Sequence changes in a nanobody modeled against ribosomal protein bL9

The target was the large ribosomal subunit protein bL9 from Enterobacterales.

Target sequence: MEVILLEEVKINEVKKLGILGDKVNVKTGYARNFLIPQGKAVQATKKNIENFDTLRARMEAELAKNQAKARDRVDEFEKLGNVTLEAKVGANDKLFGSIGSNDIAQAITTAGVPVSKKEVRLKDKLAIRSLGVHEIHIQVAQDVSARLTVTVVAQE

Starting nanobody, numbered sequentially along the chain: QVQLVESGGGLVQPGGSLRLSCAASGSNFSISAMGWYRQAPGKQRELVAHITSRGRTNYADSVKGRFTISRDNAKNTVYLQMNSLKPEDTAVYYCNEQPVVRYDTGELIGPPYSSWGQGTQVTVSS

Predicted structure:
């Protein structure tokens, strides 16, 4: 039986049957008892092939659009480069509290580049508790991040 | 319109010194935070040194004790004194004017965006 895969289907950790959109021949029992019932494939009828080619073209166009948007956002963060935060300190130049991803997102947004706290990635997921230069990352897309620094200085 | 012009780059032997200058115009320099960045071939641009409007300084670990950032608000100029130069310091050096946000109030101090110079080449080679 020839089927069109609707997702990546692996045989094991190293070998795979195929990826989304591949037309593959499989044993009829495997298709009818596993792939099709689980929504992992459809039978490769003429109608399903035509419908899938249209869907694939649309998905590829949307993927390209999203990649362009992600690159534009990376460029905005790279142009910003750094945001300086003035903060009050206690004894030994320790911050009274900590600077978390929400605080950083608000500071970057105030500096002109919109970002949400969910996109901000801190080193080891730890809030900033000290003065100095701190590297952070902005998760723009699943596999795309921008690098930015946050420089924390004592308020006078 | 802010314009930043770097100067003072050049070729120098390992262990040598250079002083970079960045002249700013069209900027409210006296309230701006300023930075020096560098970009080596094939690498991302990185922060080297940072100075607040009031003169507080911060450095990347790779340059602590060797580089000194300073500013002259009367001349709207920021400087980077580079001593004990190493081949790893070879890069294009960029001057940058940066936004400052007061943490406790969220108040923006200075411009809502960064400004960049065109860069000056520093080459450390024997």
């Amino acid at each position: 039986m020839e089927v069109i895969l609707l997702e990546e289907v692996k045989i094991n950790e190293v070998k795979k049957l195929g990826i989304l959109g591949d037309k593959v021949n499989v044993k009829t029992g495997y298709a009818r008892n596993f792939l099709i019932p689980q929504g992992k494939a459809v039978q490769a009828t003429k109608k399903n092939i035509e419908n899938f080619d249209t869907l694939r073209a649309r998905m590829e166009a949307e993927l390209a659009k999203n990649q362009a948007k992600a690159r534009d956002r990376v460029d905005e963060f790279e142009k910003l480069g750094n945001v300086t935060l003035e903060a009050k300190v206690g004894a030994n130049d320790k911050l009274f509290g900590s600077i978390g991803s929400n605080d950083i997102a608000q500071a970057i947004t105030t500096a002109g580049v919109p970002v949400s706290k969910k996109e901000v990635r801190l080193k080891d997921k730890l809030a900033i508790r000290s003065l100095g230069v701190h590297e952070i990352h902005i998760q723009v897309a699943q596999d795309v991040s921008a690098r930015l620094t946050v420089t924390v200085v004592a308020q006078e | 319109q802010v314009q930043l012009v770097e100067s003072g780059g050049g070729l120098v032997q390992p262990g040598g010194s250079l002083r970079l200058s960045c002249a700013a115009s069209g900027s409210n320099f006296s309230i701006s935070a300023m930075g020096w960045y560098r970009q080596a071939p094939g690498k991302q641009r990185e922060l080297v040194a940072h100075i607040t409007s009031r003169g507080r300084t911060n450095y990347a670990d790779s340059v602590k004790g060797r580089f000194t950032i300073s500013r002259d608000n009367a001349k709207n100029t920021v400087y980077l004194q580079m001593n004990s130069l190493k081949p790893e310091d070879t890069a294009v050096y960029y001057c940058n004017e940066q936004p400052v946000v007061r943490y406790d109030t969220g108040e923006l101090i200075g411009p809502p965006y960064s400004s960049w110079g065109q860069g000056t080449q520093v080459t450390v080679s024997s």

All complexes were computed, and every binding outcome is a prediction from those models rather than a measurement.

Mutant 1. Given threonine in place of Val101 in CDR3, the nanobody was expected to fall far short of the parent sequence in binding the target. Val101 had formed backbone hydrogen bonds with the target strand at Thr84 and Glu86, while its side chain lay against Leu85 and the helix residues Ala107 and Thr110. Threonine kept the backbone bonds but lost Thr110, and the binder's Pro99 lost contact with the target's Leu80, among other shifts. Because threonine is close to valine in shape, the likely cost was placing a hydroxyl group in a largely nonpolar space.

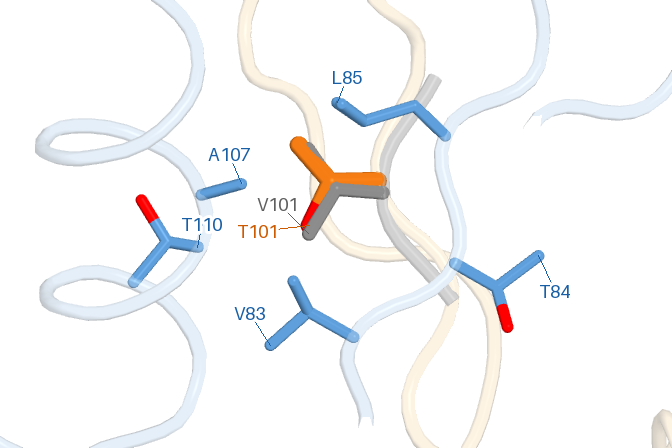
Threonine (orange) in place of Val101 (gray), with the target's Val83, Thr84, Leu85, Ala107 and Thr110 in blue. Here and below, any dashes link polar atoms that lie close in one sampled model; the text counts only contacts that most of the models share.

Mutant 2. With leucine in place of Val101, the predicted binding verdict worsened. Leucine preserved the backbone bonds and the contacts with the target's Ala107 and Thr110, but no longer met Leu85, and the binder's Leu108 lost its contact with Thr110. Nonpolar character alone was evidently insufficient. Leucine is longer and branches farther from the backbone, which may have fitted poorly between strand and helix.

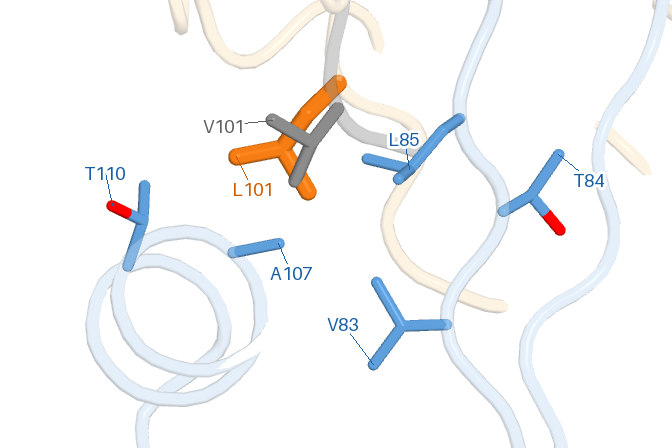
Leucine in place of Val101, near the target's Leu85, Ala107 and Thr110.

Mutant 3. Isoleucine in place of Val100 and phenylalanine in place of Tyr113, both in CDR3, were predicted to leave the nanobody less able to bind. Ile100 rested against the target's Thr84 and Glu86, as valine had. Phe113 only grazed Ala111 and Gly112 of the target, much as tyrosine had grazed Ala111. These nearly unchanged contacts did not explain the decline, and neither change could be blamed alone.

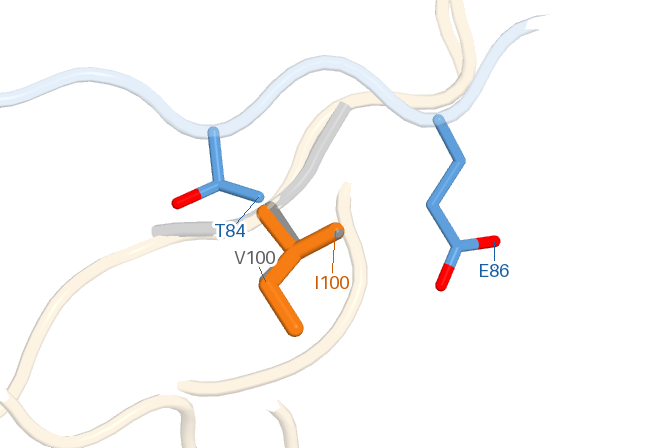
Isoleucine in place of Val100, beside the target's Thr84 and Glu86.

Mutant 4. For alanine in place of Val101, the computed binding verdict was unfavorable. The backbone bonds to the target's Thr84 and Glu86 survived, but the side-chain contacts with Leu85, Ala107 and Thr110 all disappeared. A single methyl group presumably left the space underfilled. The penalty was nevertheless smaller than with threonine, suggesting that a misplaced polar group cost more here than lost packing.

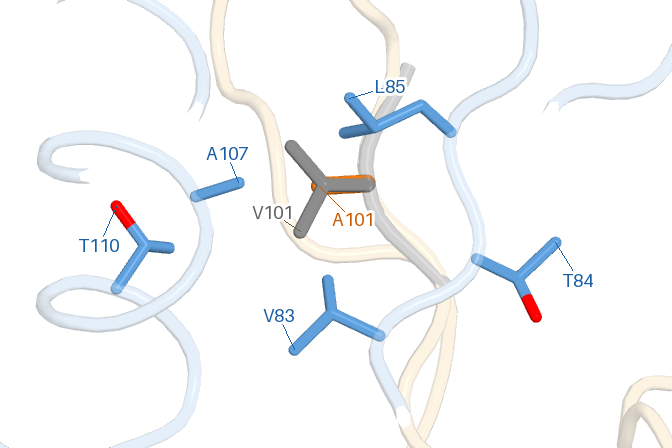
Alanine in place of Val101, with the target's Leu85, Ala107 and Thr110.

Mutant 5. Given phenylalanine in place of Pro99 and isoleucine in place of Val101, the mutant was expected to bind less well than the parent sequence. Ile101 reproduced all of valine's contacts. Pro99, in CDR3, had touched the target's Leu80 and Ala111 and made a backbone hydrogen bond with Thr84, whereas Phe99 kept only Ala111. The binder also lost a hydrogen bond from Ser114 to the target's Leu80 backbone and a salt bridge from Asp104 to Lys88, although its Glu46 gained one with Arg147. The bulky ring may have disturbed the strand pairing, but the two changes were not tested separately.

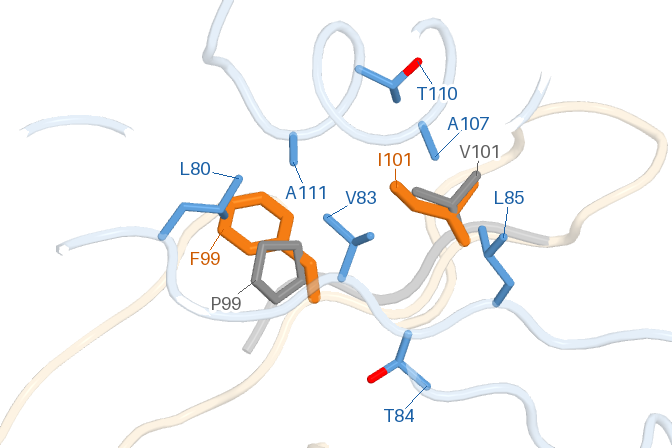
Phenylalanine in place of Pro99 and isoleucine in place of Val101, near the target's Leu80, Thr84, Leu85 and Ala111.

Mutant 6. With isoleucine in place of Pro99, the modeled binding verdict held about steady. Isoleucine lost the target's Leu80 but kept Ala111 and, unlike phenylalanine, the backbone bond with Thr84. The binder's His50 lost its hold on Thr84, while framework Tyr37 gained hydrogen bonds to the target's Asn82 and Thr151, perhaps in compensation. The proline ring thus appeared dispensable, and the parent sequence was retained.

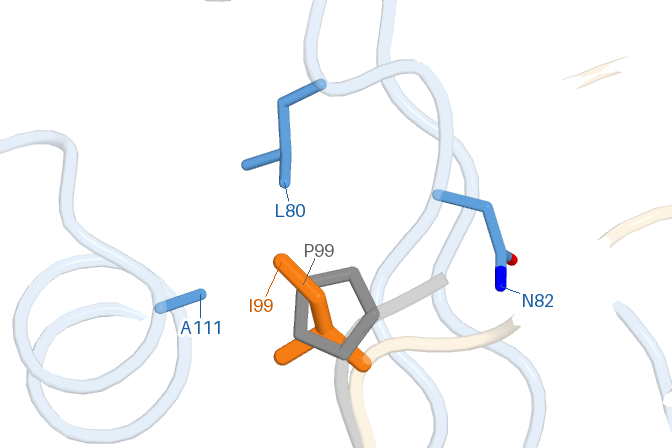
Isoleucine in place of Pro99, with the target's Leu80, Asn82 and Ala111.

Mutant 7. Isoleucine in place of Pro112 in CDR3 was predicted to leave the nanobody better able to bind. Proline had only brushed the target's Ala111 and Gly112, where a helix gives way to a loop. Isoleucine settled against Gly112, and the binder's Tyr113 gained a backbone hydrogen bond with Ala111, although its Leu108 lost contact with Thr110. Glycine leaves its backbone exposed for a nonpolar side chain to cover, and removing proline may also have let CDR3 adjust. This mutant became the parent sequence.

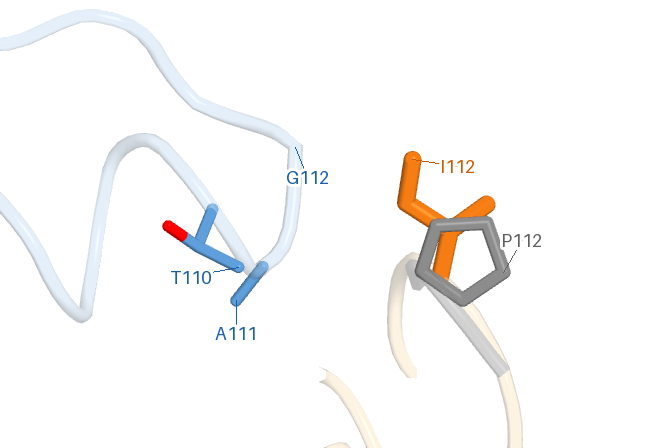
Isoleucine in place of Pro112, beside the target's Thr110, Ala111 and Gly112.

Mutant 8. For asparagine in place of Ser114 in CDR3, the predicted binding verdict was strongly unfavorable. Serine had both hydrogen-bonded to the backbone of the target's Leu80 and fitted closely against that residue. Asparagine kept only the hydrogen bond. The binder's Pro99, Ile112 and His50 also lost their contacts with the target's Leu80, Gly112 and Thr151, respectively. The larger amide probably could not fit where the hydroxyl had, and displaced neighboring parts of the interface.

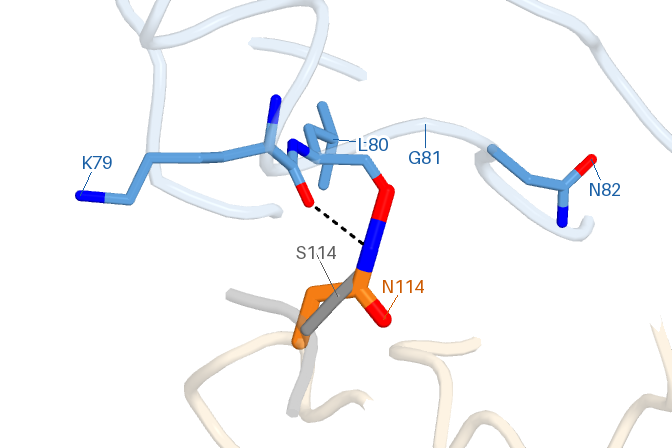
Asparagine in place of Ser114, near the target's Lys79, Leu80, Gly81 and Asn82.

Mutant 9. Given asparagine in place of Tyr59 in CDR2, the mutant was expected to bind about as well as the parent sequence. Neither residue made a lasting contact with the target, which probably explained the tolerance for a much smaller side chain. The change was not carried forward.

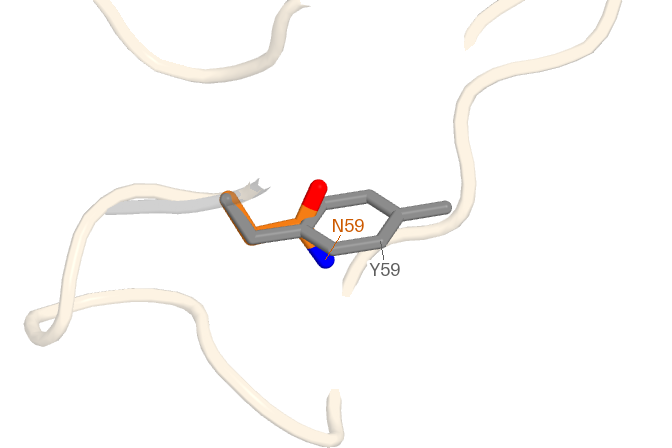
Asparagine in place of Tyr59, with no target residue close enough to be drawn.

Mutant 10. With leucine in place of Gly106 in CDR3, the computed binding verdict improved. Glycine had made only a glancing contact with the target's Thr110, whereas leucine reached Gln106 on the same helix. The methylene groups of glutamine offer a surface for nonpolar packing, and this gain apparently outweighed the loss of a hydrogen bond from the binder's Tyr113 to the target's Gly112 backbone. The mutant, carrying Leu106 and Ile112, became the parent sequence.

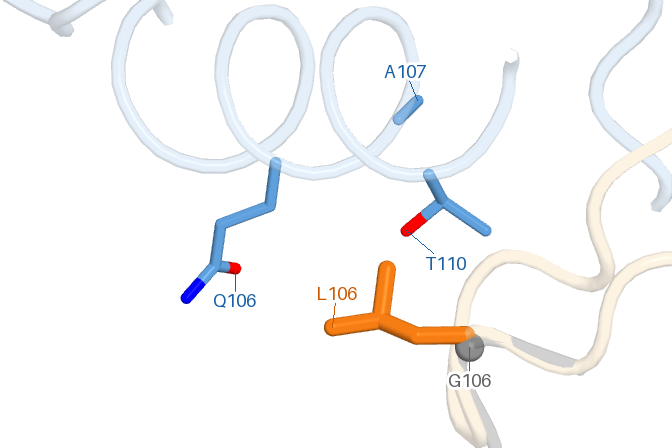
Leucine in place of Gly106, beside the target's Gln106, Ala107 and Thr110.

Mutant 11. Threonine in place of Ile112 was predicted to leave the nanobody less able to bind. The close contact with the target's Gly112 gave way to faint contacts with Thr110, Ala111 and Gly112, resembling those of the original proline. This suggested that isoleucine's benefit came from its nonpolar bulk and not merely from the removal of proline. Ile112 was kept.

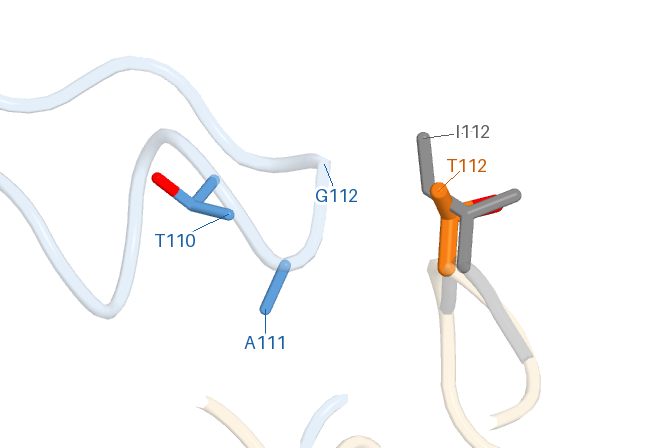
Threonine in place of Ile112, near the target's Thr110, Ala111 and Gly112.

Mutant 12. For phenylalanine in place of Val101, the predicted binding verdict was sharply unfavorable. The complex could not be modeled in a reliable arrangement, so no new contacts could be assigned. The ring was plausibly too large for the space that valine filled among the target's Leu85, Ala107 and Thr110. Together with the threonine, leucine and alanine results, this pointed to narrow requirements for size, shape and polarity.

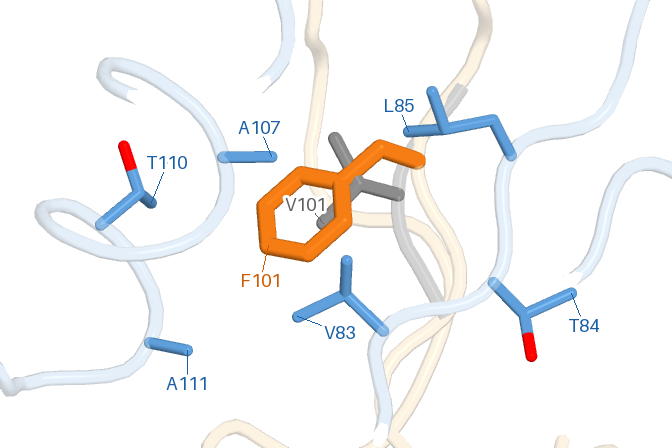
Phenylalanine in place of Val101, with the target's Leu85, Ala107, Thr110 and Ala111.

Mutant 13. Given glutamate in place of His50 in CDR2 and glycine in place of Tyr113, the mutant was expected roughly to equal the parent sequence in binding. Glu50 kept histidine's contacts with the target's Thr84 and Thr151 and its hydrogen bond to Thr84, and added a bond to Thr151, as suits a carboxylate facing two hydroxyls. Gly113 lost tyrosine's packing against the target's Gly112 but retained the backbone bond with Ala111. A gain and a loss may have canceled, or both may have been minor. Neither change was kept.

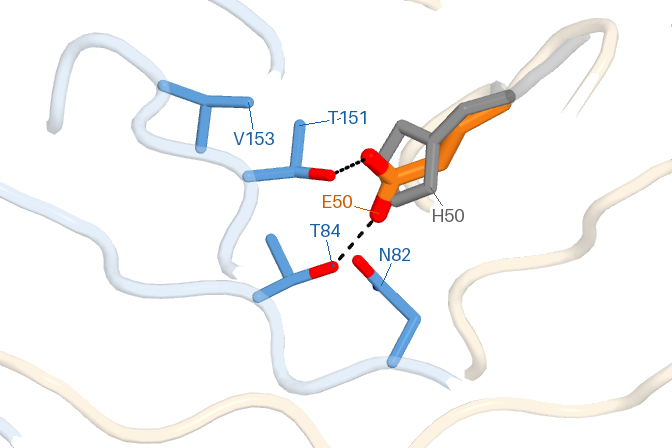
Glutamate in place of His50, near the target's Asn82, Thr84, Thr151 and Val153.

Mutant 14. With alanine in place of Asp104 and isoleucine in place of Leu108, both in CDR3, the modeled binding verdict worsened greatly. In the parent sequence, Asp104 had only lightly touched the target's Lys88 and Gln155, and alanine made no stable contact. Ile108 met the target's Thr110 more closely than leucine had. However, the binder's Pro99 lost both Leu80 and its backbone bond with Thr84, and framework Arg45 lost its bond to the target's Arg147. An altered loop shape or the loss of a negative charge near Lys88 could have contributed, but the two changes could not be disentangled.

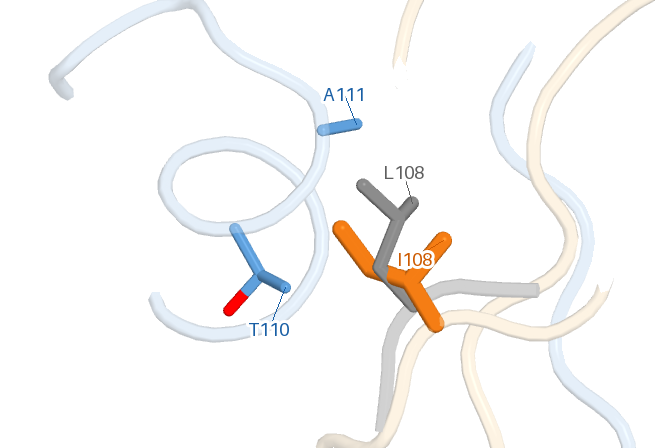
Isoleucine in place of Leu108, beside the target's Thr110 and Ala111.

Mutant 15. Tyrosine in place of Ala33 in CDR1 and isoleucine in place of Leu106 were predicted to leave the nanobody less able to bind. Alanine had scarcely reached the target's Thr84, whereas tyrosine lay against it and hydrogen-bonded to Glu86. Ile106 kept the target's Gln106 and added Thr110, and the binder's framework gained contacts with Glu78, Gly81 and Asn82. The added contacts did not account for the decline, which could not be assigned to either change.

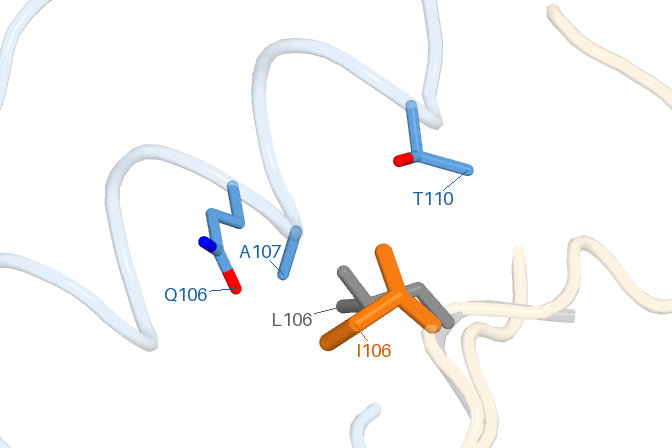
Isoleucine in place of Leu106, near the target's Gln106, Ala107 and Thr110.

Mutant 16. For arginine in place of Ser53 in CDR2 and lysine in place of Tyr103 in CDR3, the predicted binding verdict was favorable. Ser53 had made no sustained contact, while arginine formed a salt bridge with the target's Glu86. Lys103 kept tyrosine's backbone bond with Glu86 and its contacts with the target's Ala87, Ile99 and Asp103. It added Leu85 but gave up hydrogen bonds to Asp103 and the Ser98 backbone. Lysine's methylene chain apparently stood in for the ring, and positive charge may have suited this acidic region, although neither change could be credited alone. Both were kept.

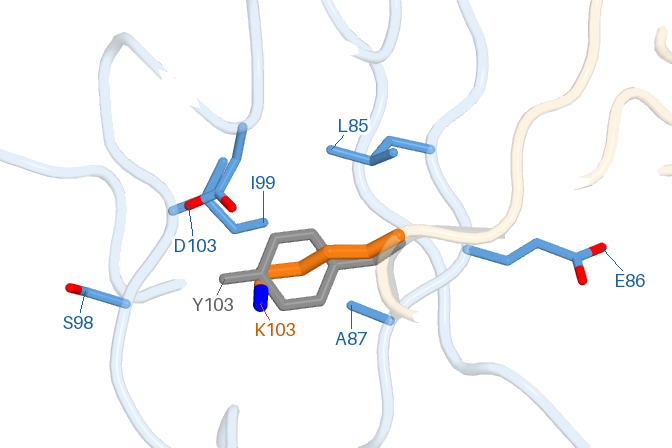
Lysine in place of Tyr103, with the target's Leu85, Glu86, Ala87, Ser98, Ile99 and Asp103.

Mutant 16 was the best design overall, carrying Arg53, Lys103, Leu106 and Ile112. Its interface was modeled with confidence, and it was predicted to bind far better than the starting nanobody.

Final sequence: QVQLVESGGGLVQPGGSLRLSCAASGSNFSISAMGWYRQAPGKQRELVAHITRRGRTNYADSVKGRFTISRDNAKNTVYLQMNSLKPEDTAVYYCNEQPVVRKDTLELIGPIYSSWGQGTQVTVSS

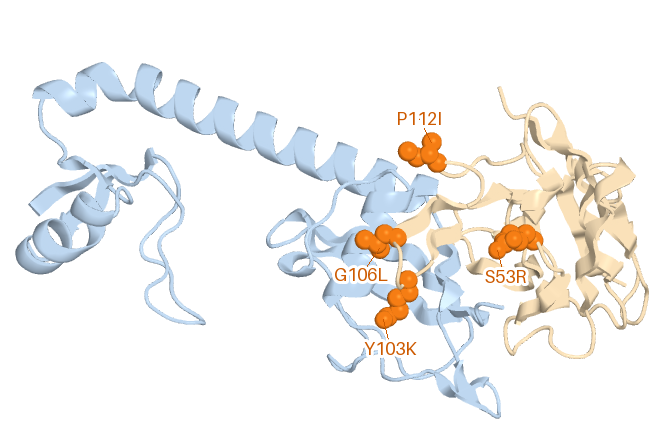
The final complex, with the target in pale blue, the nanobody in pale orange and the side chains that differ from the start as orange spheres.

Overall, the predictions favored a binder whose CDR3 paired, through the backbone of residues 99, 101 and 103, with the target strand at Thr84 and Glu86. They favored compact, nonpolar valine at 101, between that strand and the adjacent helix, and a small serine at 114 against the target's Leu80. Proline and isoleucine served about equally at 99. At the margins, they favored nonpolar bulk, with leucine at 106 against the target's Gln106 and isoleucine at 112 against its Gly112.

The favored design also matched the target's charges, with Arg53 and Arg102 at Glu86, Arg54 at Glu156 and Asp104 at Lys88. Lys103 lay against the target's Leu85, Ala87 and Ile99, and His50 supplied a hydrogen bond to its Thr84. The predictions argued against polar, undersized, longer or aromatic replacements at 101, a larger amide at 114 and a small polar residue at 112. They also cautioned against changes that loosened the strand pairing together with the Leu80 contact, and against treating added contacts as a sure sign of improvement.